The target here is a bacterial guanine deaminase, an enzyme that converts guanine to xanthine; the chain shown may be only one domain of it. The binder is a nanobody, a single antibody domain that usually makes contact through three loops, CDR1, CDR2 and CDR3.

Target sequence: MNKTGLYPVRKASRKGLFLIIRKGIKKQGYKNSKRKGYDMGNQQREKEDCSIFINLPSWVFEVLDFAAPGCTDEDKMRLTIRLACENVLQGTGGPFGAAIFHQPGNRLVAVGVNSVERLQNAILHAEVMAIMLAEARLKSYSLRAKGSSYHELITSCEPCAMCLGAALWSGARRIVCGAGREDASGLGFEEGPVFPESYRYLEARGIEIVHGVLADEARAVFDLYRQQQGLIYNA

Starting nanobody: QVQLVESGGGLVQAGGSLRLSCAASGITFSDYLMAWYRQDPGKQRALVARIYVDGGTFYDDSVKGRFTISRDNAKNTVHLQMNSLKPEDTAVYYCNALRLRSGLDYWGQGTQVTVSS

A model of the two together, with the target as the first chain:
């Protein structure tokens, strides 16, 4: 039983979280099921091609049940580092974790873990997952909040170019980072064109950016991933 | 020389309790992520509980609410308090120590837990 504020986007089944991709279907007899295989199930294949399924690994809910994060940046960062660490140890993806919090009140809205290989989708970084799931829970395309309230992105590693853009468009007003971008690129991950000017651009738009929170602890998850010879999926 | 020595296993009736202990030597204990695994004959070791360097915990769903992992960095020990034991908890329980920075882990010799109906 968790906060119930985090829910997966549609699941294909209760046991598994997968996008089913089937090899071609052989022709069955003459015309007996031409409309059912890939040569005979075109309608089913078309529906599968028009939808994707996004979810978190089931172990995430166990972490959330026992992780009642405190209100400091370090407390929130510990959650994302733990998520990153379990993602590696459970074999469900890369060494990245993220969370969306609402302020004031320090309310956890959603989390994300790297899901690129697990869900076969190059853009499903931890930050993108957290943003998408947060917006789904809020039933809103934006994390902007009313009045003096705001949402913040807590991420175990400085965002790549894609995720920095996602954070900008999300409407989050604060980004808190653990490990540096250089730590991820040192493993061989492509981070894209992120420059000091990129951060200045966000700051000029009123987005607060905090770097280096528990950076050593976040970096240790990269060391674990390297030792396990983990897949480098965007290099 | 790194050593992890488990103790506290034994035979217990269903509904009973046991407390497992793992004493570590030869490591800088506070740097290690500690865990308990259990193994049925012919199966892979399965995670039971983990305690992170920062004290956070993770439990397998089958033991959640019944088992409690804890660590004492001053004594270089990790414990597993096992309450409301069931026959399906019968297994060899192993202590594991993992240093994230190196990716190296160490295992204890295991301690038998047997829960009779």
């Amino acid at each position: 039983m968790n906060k119930t504020g985090l829910y997966p986007v549609r699941k294909a089944s209760r046991k598994g979280l997968f996008l089913i991709i089937r090899k071609g279907i052989k022709k069955q007899g003459y015309k007996n099921s031409k409309r059912k295989g890939y040569d005979m199930g075109n309608q089913q294949r078309e529906k599968e091609d028009c939808s994707i399924f996004i979810n978190l690994p089931s172990w995430v809910f166990e972490v959330l049940d026992f992780a009642a994060p405190g209100c400091t940046d370090e407390d929130k960062m510990r959650l994302t580092i733990r998520l990153a660490c379990e993602n590696v140890l459970q074999g469900t993806g890369g060494p990245f974790g993220a969370a969306i919090f609402h302020q004031p009140g320090n309310r956890l809205v959603a989390v994300g873990v790297n899901s690129v290989e697990r869900l076969q989708n190059a853009i499903l970084h931890a930050e993108v997952m957290a943003i998408m799931l947060a917006e789904a829970r809020l039933k809103s395309y934006s994390l902007r909040a009313k009045g003096s309230s705001y949402h913040e992105l807590i991420t175990s590693c400085e965002p790549c170019a894609m995720c920095l853009g996602a954070a900008l468009w999300s409407g989050a007003r604060r980004i808190v980072c653990g490990a540096g971008r250089e730590d991820a690129s040192g493993l061989g991950f492509e981070e894209g064109p992120v420059f000091p000017e990129s951060y200045r651009y966000l700051e000029a738009r009123g987005i607060e950016i905090v770097h280096g929170v528990l950076a050593d602890e976040a970096r240790a998850v990269f060391d674990l991933y390297r030792q396990q010879q983990g897949l480098i999926y965007n290099a | 020389q790194v050593q992890l020595v488990e103790s506290g296993g034994g035979l217990v009736q269903a509904g009973g309790s046991l407390r497992l202990s793992c004493a570590a030597s030869g490591i800088t204990f506070s740097d290690y992520l500690m865990a308990w695994y259990r193994q049925d004959p012919g199966k892979q070791r399965a995670l039971v509980a983990r305690i992170y360097v920062d004290g956070g915990t993770f439990y397998d769903d089958s033991v959640k609410g019944r088992f409690t992992i804890s660590r004492d960095n001053a004594k270089n020990t990790v414990h597993l308090q096992m309450n409301s034991l069931k026959p399906e908890d019968t297994a060899v329980y192993y202590c594991n120590a993992l240093r994230l920075r190196s990716g190296l882990d160490y295992w204890g010799q295991g301690t038998q837990v047997t829960v009779s109906s």

Residues are numbered sequentially along each chain, not by an antibody scheme. All structures and outcomes here are computed: a structure prediction model's confidence in the interface stands in for binding, and nothing is measured at the bench. Whether any of these designs really binds is unknown.

In its modelled pose, the nanobody sits on a helical surface of the target that mixes oily residues with charged ones. CDR2 covers one side. There, binder Arg50 forms a salt bridge with target Glu86 and packs against Leu89, Tyr52 lies over Arg82, Cys85 and Glu86, Asp54 pairs with Arg82, and Phe58 rests against Trp59, Glu62, Val63 and Glu86. Beside the loop, framework Lys64 pairs with target Glu62 and Asp65. CDR3 covers the other side, with Leu98 and Leu100 against a nonpolar patch that includes Leu224, and Arg101 paired with Asp223. Each round changes one or two binder residues in the current lead, and a variant replaces the lead only if it ranks higher.

Round 1: F58Y

Phe58 lies near the end of CDR2. What happens to predicted affinity when it becomes Tyr?

Prediction: predicted affinity is lower, and the starting design remains the current lead. Phe58 packs on target Trp59, Glu62, Val63 and Glu86, whereas the model finds no pose for Tyr58 that it trusts. The two side chains differ only by a hydroxyl, so the added polarity may suit this largely greasy contact less well.

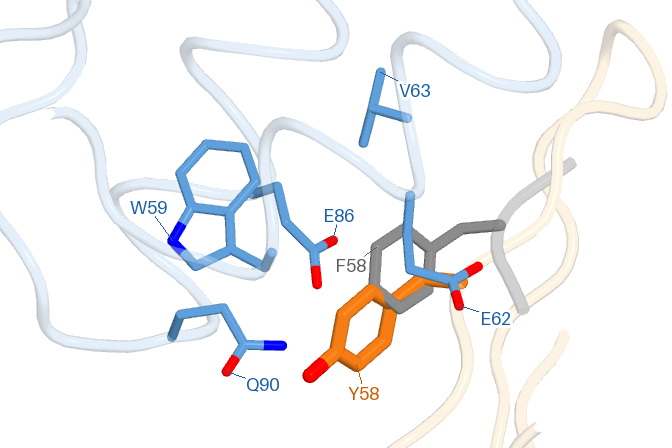
Close-up of F58Y, with the old side chain in gray, the new one in orange, and target residues Trp59, Glu62, Val63, Glu86 and Gln90 in blue. In every panel, a dashed line is a polar contact in that particular model; the text follows the consensus of the predictions, so the two can differ.

Round 2: L33V and G103A

This round pairs a CDR1 mutation, L33V, with a CDR3 mutation, G103A. Both are small changes in size. Does the current lead tolerate them together?

Prediction: predicted affinity is far lower, so neither mutation is kept. In the lead, Leu33 only grazes target Cys85 and Leu89, and Gly103 only grazes Leu224 and Gln227. The variant has no reliable pose to compare. Such light contacts do not explain so large a drop, and the pair cannot be separated.

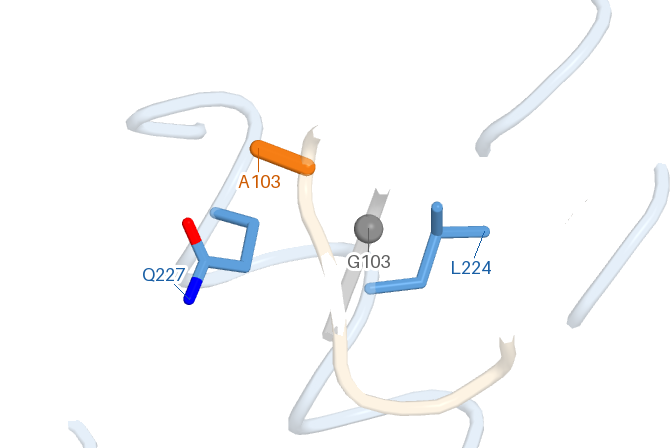
Close-up of G103A, laid onto the earlier design's pose, with target residues Leu224 and Gln227.

Round 3: F58M

Position 58 comes up again, this time with Met, a flexible side chain without a ring. Is it a better or worse fit than Phe?

Prediction: predicted affinity is higher, and F58M joins the current lead. Met58 packs on target Trp59 and Glu86, while the Phe contacts with Glu62 and Val63 drop away. The contact list therefore shrinks and does not itself explain the gain. Met does stay nonpolar, unlike Tyr, and its flexibility may help it settle.

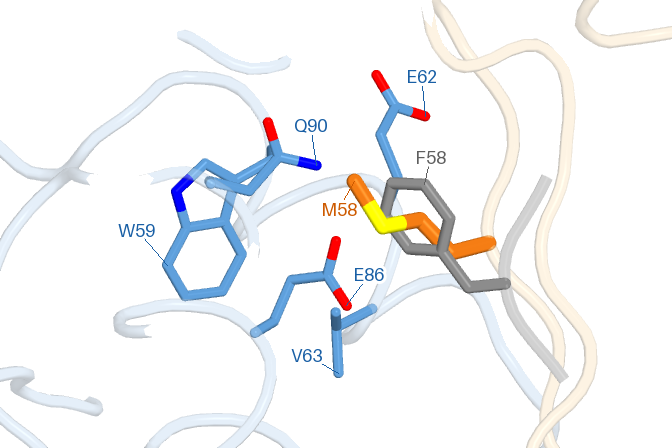
Close-up of F58M, with target residues Trp59, Glu62, Val63, Glu86 and Gln90.

Round 4: R101K

Arg101 sits in CDR3, and Lys would keep its positive charge. Is charge alone enough here?

Prediction: predicted affinity is lower, and the lead keeps Arg101. That Arg forms a salt bridge with target Asp223 and hydrogen-bonds to the backbone of Asp216. Lys101 has only slight contact with Ala220 and Asp223, and the whole pose shifts. The loss of those polar links probably contributes, which suggests that a positive charge by itself does not replace Arg.

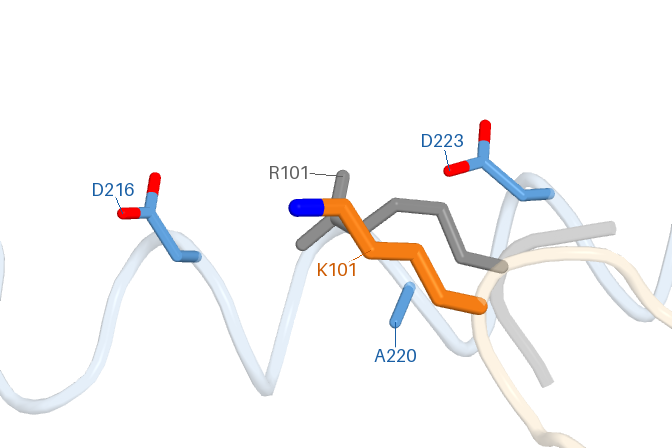
Close-up of R101K, with target residues Asp216, Ala220 and Asp223.

Round 5: R50M

At the start of CDR2, Arg50 is exchanged for Met, which is long but uncharged. Can length and greasiness stand in for charge?

Prediction: this variant's predicted affinity is far lower, and Arg50 stays. In the lead, Arg50 makes a salt bridge with target Glu86. The model offers no dependable placement for Met50, so its contacts cannot be read. A likely reason for the fall is that Met has no charge to offer Glu86.

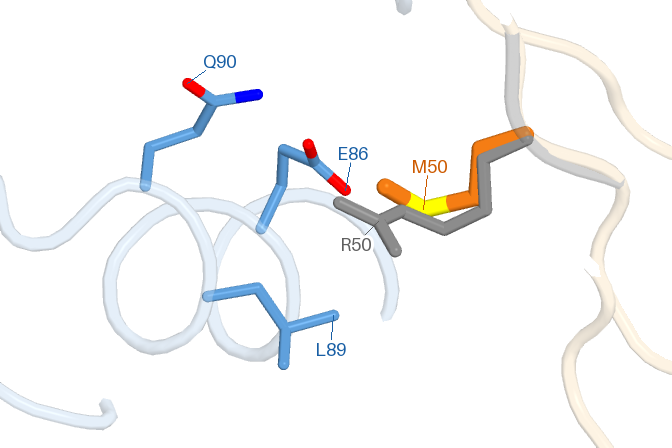
Close-up of R50M, laid onto the earlier design's pose, with target residues Glu86, Leu89 and Gln90.

Round 6: Y52R and L100T

Two loops change at once: Y52R in CDR2 and L100T in CDR3. How does the pair fare?

Prediction: predicted affinity is far lower, and both mutations are dropped. Tyr52 packs on target Arg82 and hydrogen-bonds to Glu86. Leu100 packs on Cys85, Ala220 and Leu224, with a backbone-to-backbone hydrogen bond to Leu224. No trustworthy pose emerges for the variant. Arg52 would bring a positive charge close to target Arg82, a possible source of repulsion, but this round cannot say which mutation costs more.

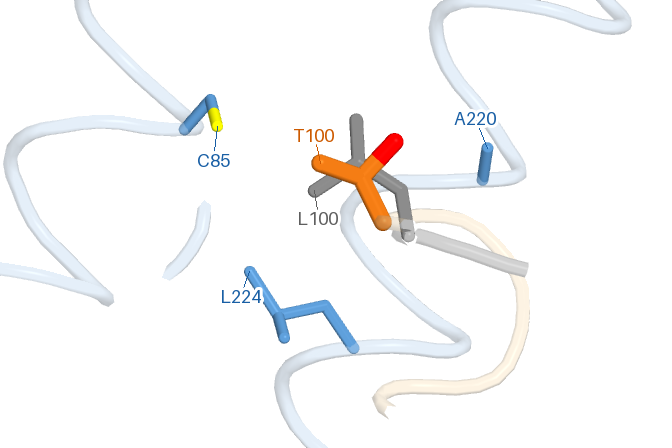
Close-up of L100T, laid onto the earlier design's pose, with target residues Cys85, Ala220 and Leu224.

Round 7: Y52L

Now position 52 changes alone, from Tyr to the smaller, wholly nonpolar Leu. Is a greasy side chain sufficient?

Prediction: predicted affinity is far lower, and Tyr52 remains in the lead. Tyr52 both packs on target Arg82 and hydrogen-bonds to Glu86, while Leu52 has no pose the model is sure of. Leu cannot make a side-chain hydrogen bond, so losing the link to Glu86 is a reasonable suspect.

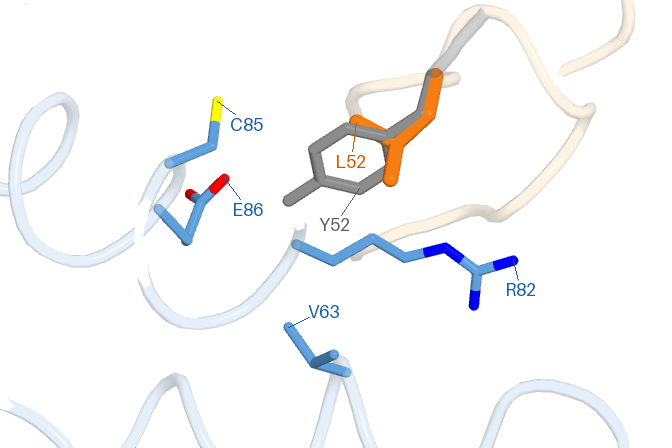
Close-up of Y52L, laid onto the earlier design's pose, with target residues Val63, Arg82, Cys85 and Glu86.

Round 8: G103D

Gly103, in CDR3, has no side chain to speak of. What if it gains a negatively charged one?

Prediction: the change leaves predicted affinity far lower, and Gly103 is retained. The Gly only brushes target Leu224 and Gln227, and Asp103 cannot be placed with confidence. Asp adds both bulk and charge near nonpolar Leu224, which may be unwelcome, although the slight original contact does not account for the size of the loss.

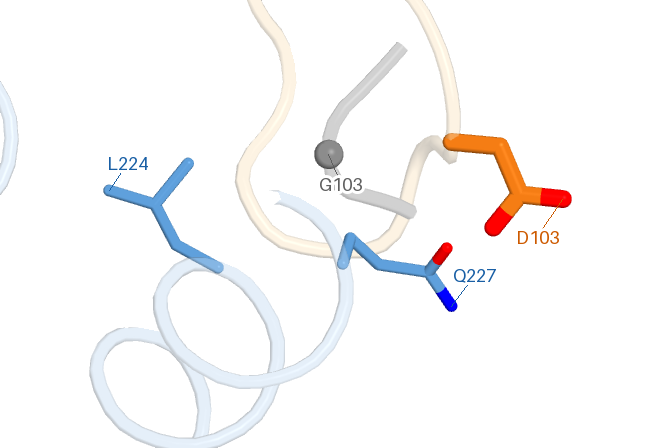
Close-up of G103D, laid onto the earlier design's pose, with target residues Leu224 and Gln227.

Round 9: M58F and R101T

M58F returns position 58 to its starting residue, while R101T shortens the CDR3 side chain and removes its charge. Where does the pair rank?

Prediction: predicted affinity is far lower, so Met58 and Arg101 both stay. Met58 packs on target Trp59 and Glu86; Arg101 bonds to the backbone of Asp216 and pairs with Asp223. The new pose is too uncertain to interpret. Phe58 already ranks below Met58 in round 3, and uncharged Thr cannot form a salt bridge with Asp223, so both changes may contribute.

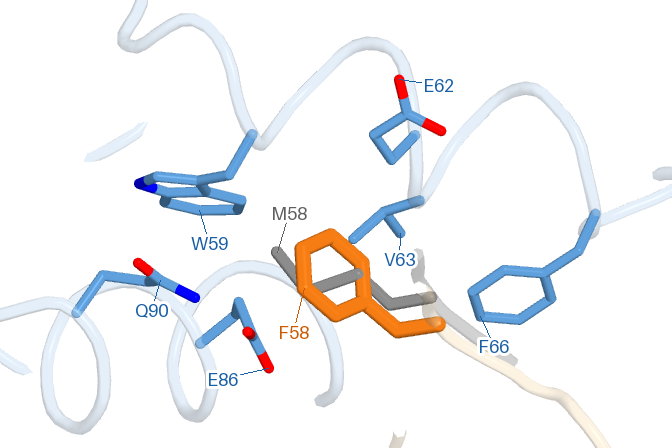
Close-up of M58F, with target residues Trp59, Glu62, Val63, Phe66, Glu86 and Gln90.

Round 10: Y52R and G55R

Both mutations fall in CDR2, and both introduce Arg. Does the added positive charge help?

Prediction: predicted affinity is far lower, and the lead is unchanged. Tyr52 again gives up its packing on target Arg82 and its hydrogen bond to Glu86, while Gly55 has no steady target contact to lose. Neither Arg gets a confident placement. Like charges near Arg82 may be part of the problem, but the effect of G55R alone remains unknown.

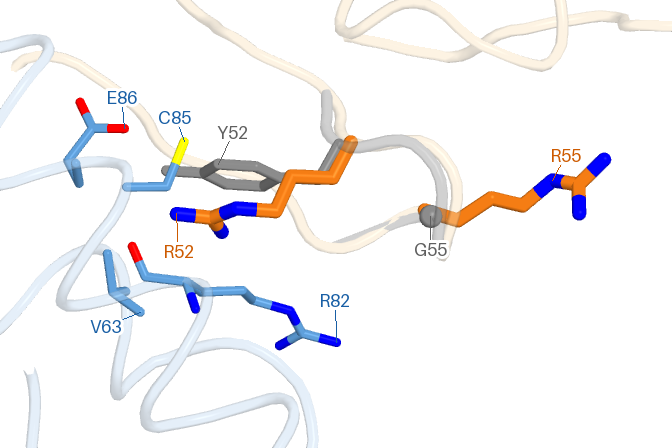
Close-up of Y52R and G55R, laid onto the earlier design's pose, with target residues Val63, Arg82, Cys85 and Glu86.

Round 11: L100T

L100T, seen earlier beside Y52R, is now tried alone in CDR3. Is it harmless by itself?

Prediction: it is not, since predicted affinity is far lower with this single mutation, and Leu100 stays. Leu100 packs on target Cys85, Ala220 and Leu224, and its backbone bonds to that of Leu224. Thr100 has no clear pose. Thr is smaller and more polar, so it probably fills this nonpolar patch less well.

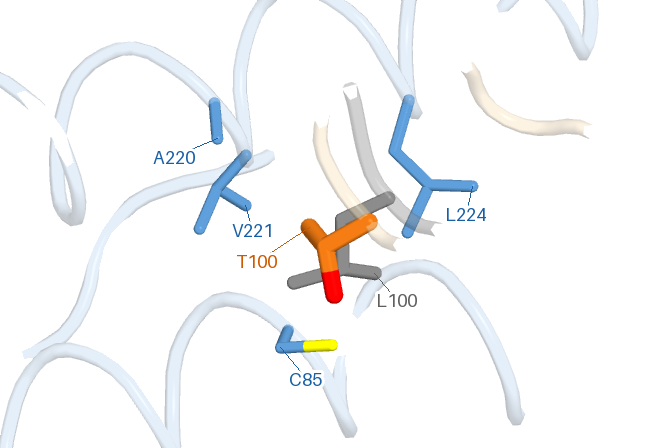
Close-up of L100T, with target residues Cys85, Ala220, Val221 and Leu224.

Round 12: T57H

Thr57 lies in CDR2, next to Met58. What does a larger, aromatic His do there?

Prediction: predicted affinity is higher, and T57H enters the current lead. Thr57 has only passing contact with target Glu62 and Phe66, whereas His57 packs on Phe66. Ring-to-ring contact may favor the change, even though neighboring Met58 loses its packing on Trp59.

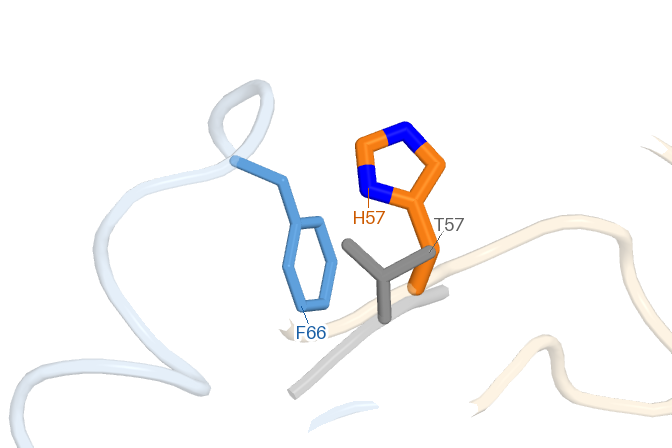
Close-up of T57H, with target residue Phe66.

Round 13: G56F and R101L

G56F puts a large aromatic side chain into CDR2, while R101L removes a charge from CDR3. Do they add up to a gain or a loss?

Prediction: predicted affinity is higher, and both mutations are carried forward. Gly56 barely meets target Phe66 and Arg82; Phe56 packs on Glu62, Val63, Phe66, Arg82 and Glu86. Leu101 gives up the salt bridge to Asp223 and keeps only faint contacts. The pose shifts too: Met58 regains Trp59 but loses Val63 and Glu86, and His57 leaves Phe66. The broad new nonpolar surface of Phe56 is a plausible source of the gain, though the pair is never split.

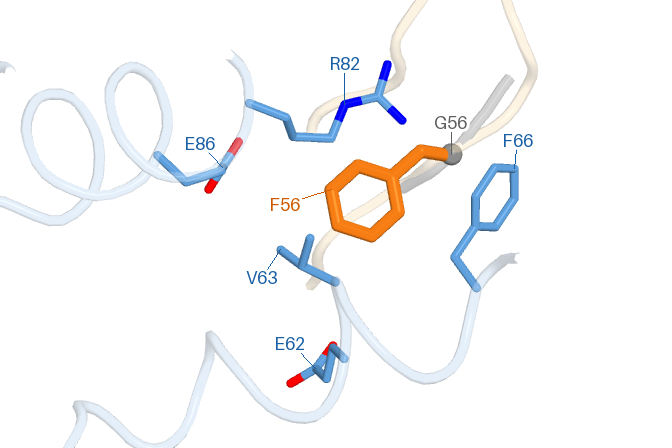
Close-up of G56F, with the old binder laid onto the new pose and target residues Glu62, Val63, Phe66, Arg82 and Glu86.

Round 14: R50Y and L101R

R50Y replaces a charged CDR2 residue with Tyr, and L101R restores the starting Arg in CDR3. What is the combined effect?

Prediction: predicted affinity is higher, and this pair becomes part of the current lead. Arg50 has a salt bridge with target Glu86 and packs on Leu89. Tyr50 trades the salt bridge for hydrogen bonds to Glu86 and Gln90, and packs on Glu86 and Leu89. Arg101 touches Ala220 and Asp223 only lightly, without its former salt bridge. Tyr can pack and hydrogen-bond at once, which may suit this spot, but the two mutations share the credit.

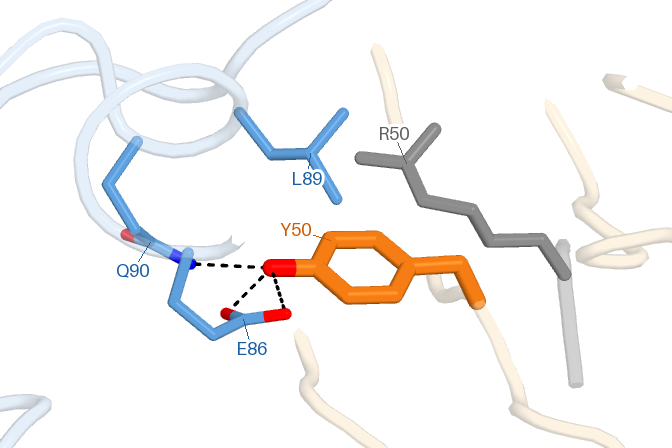
Close-up of R50Y, with target residues Glu86, Leu89 and Gln90.

Round 15: D54Q and G55I

In CDR2, D54Q removes a negative charge and G55I adds a bulky nonpolar side chain. Does the lead absorb both?

Prediction: predicted affinity is far lower, and neither mutation is accepted. Asp54 packs on target Phe66 and forms a salt bridge with Arg82; Gly55 makes only glancing contact with Phe66. The variant yields no settled pose. Neutral Gln cannot replace the salt bridge, a likely cost, but the share due to G55I is unknown.

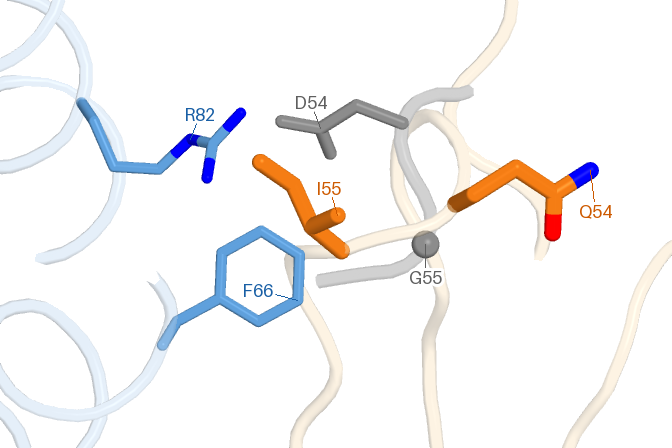
Close-up of G55I and D54Q, laid onto the earlier design's pose, with target residues Phe66 and Arg82.

Final design: QVQLVESGGGLVQAGGSLRLSCAASGITFSDYLMAWYRQDPGKQRALVAYIYVDGFHMYDDSVKGRFTISRDNAKNTVHLQMNSLKPEDTAVYYCNALRLRSGLDYWGQGTQVTVSS

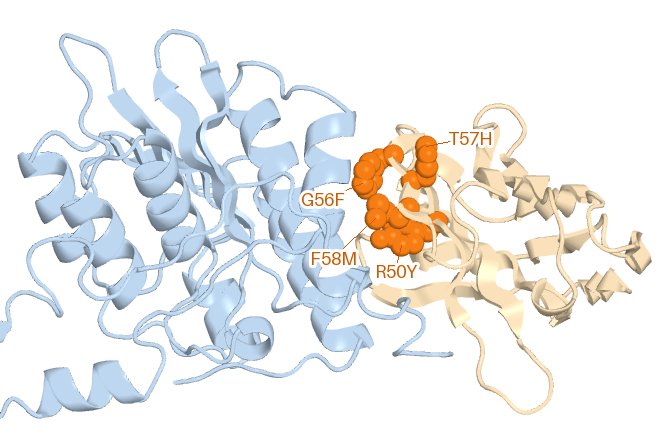
The whole final complex, with the target in pale blue, the binder in pale orange, and side chains that differ from the start as orange spheres.

This last lead, from round 14, is the best design overall, and its predicted affinity is far higher than the starting design's. It differs from the start at four CDR2 positions: Tyr50, Phe56, His57 and Met58.

What the predictions favor for this target is a CDR2 that combines nonpolar cover with well-placed polar groups. Position 50 seems to want a side chain that can answer target Glu86: Arg and Tyr both do, and Met fares badly. Position 52 favors Tyr, which packs near Arg82 and bonds to Glu86; Leu alone is costly, and Arg fails in both pairs that contain it. Asp54 is worth keeping for its salt bridge with Arg82, though it is tested only alongside G55I. A large aromatic at 56 looks promising against Phe66 and Val63, with the caution that it arrives with R101L. At 57, His ranks above Thr, and at 58, flexible Met ranks above Phe, with Tyr below Phe.

In CDR3, the predictions favor a nonpolar Leu100 and an unaltered Gly103. Position 101 is less clear: Lys alone ranks lower than Arg, yet Leu appears in one improved pair and Arg returns in another. The things to avoid are extra positive charge near Arg82, polar replacements in the nonpolar patch around Leu224, and the loss of polar partners for Glu86.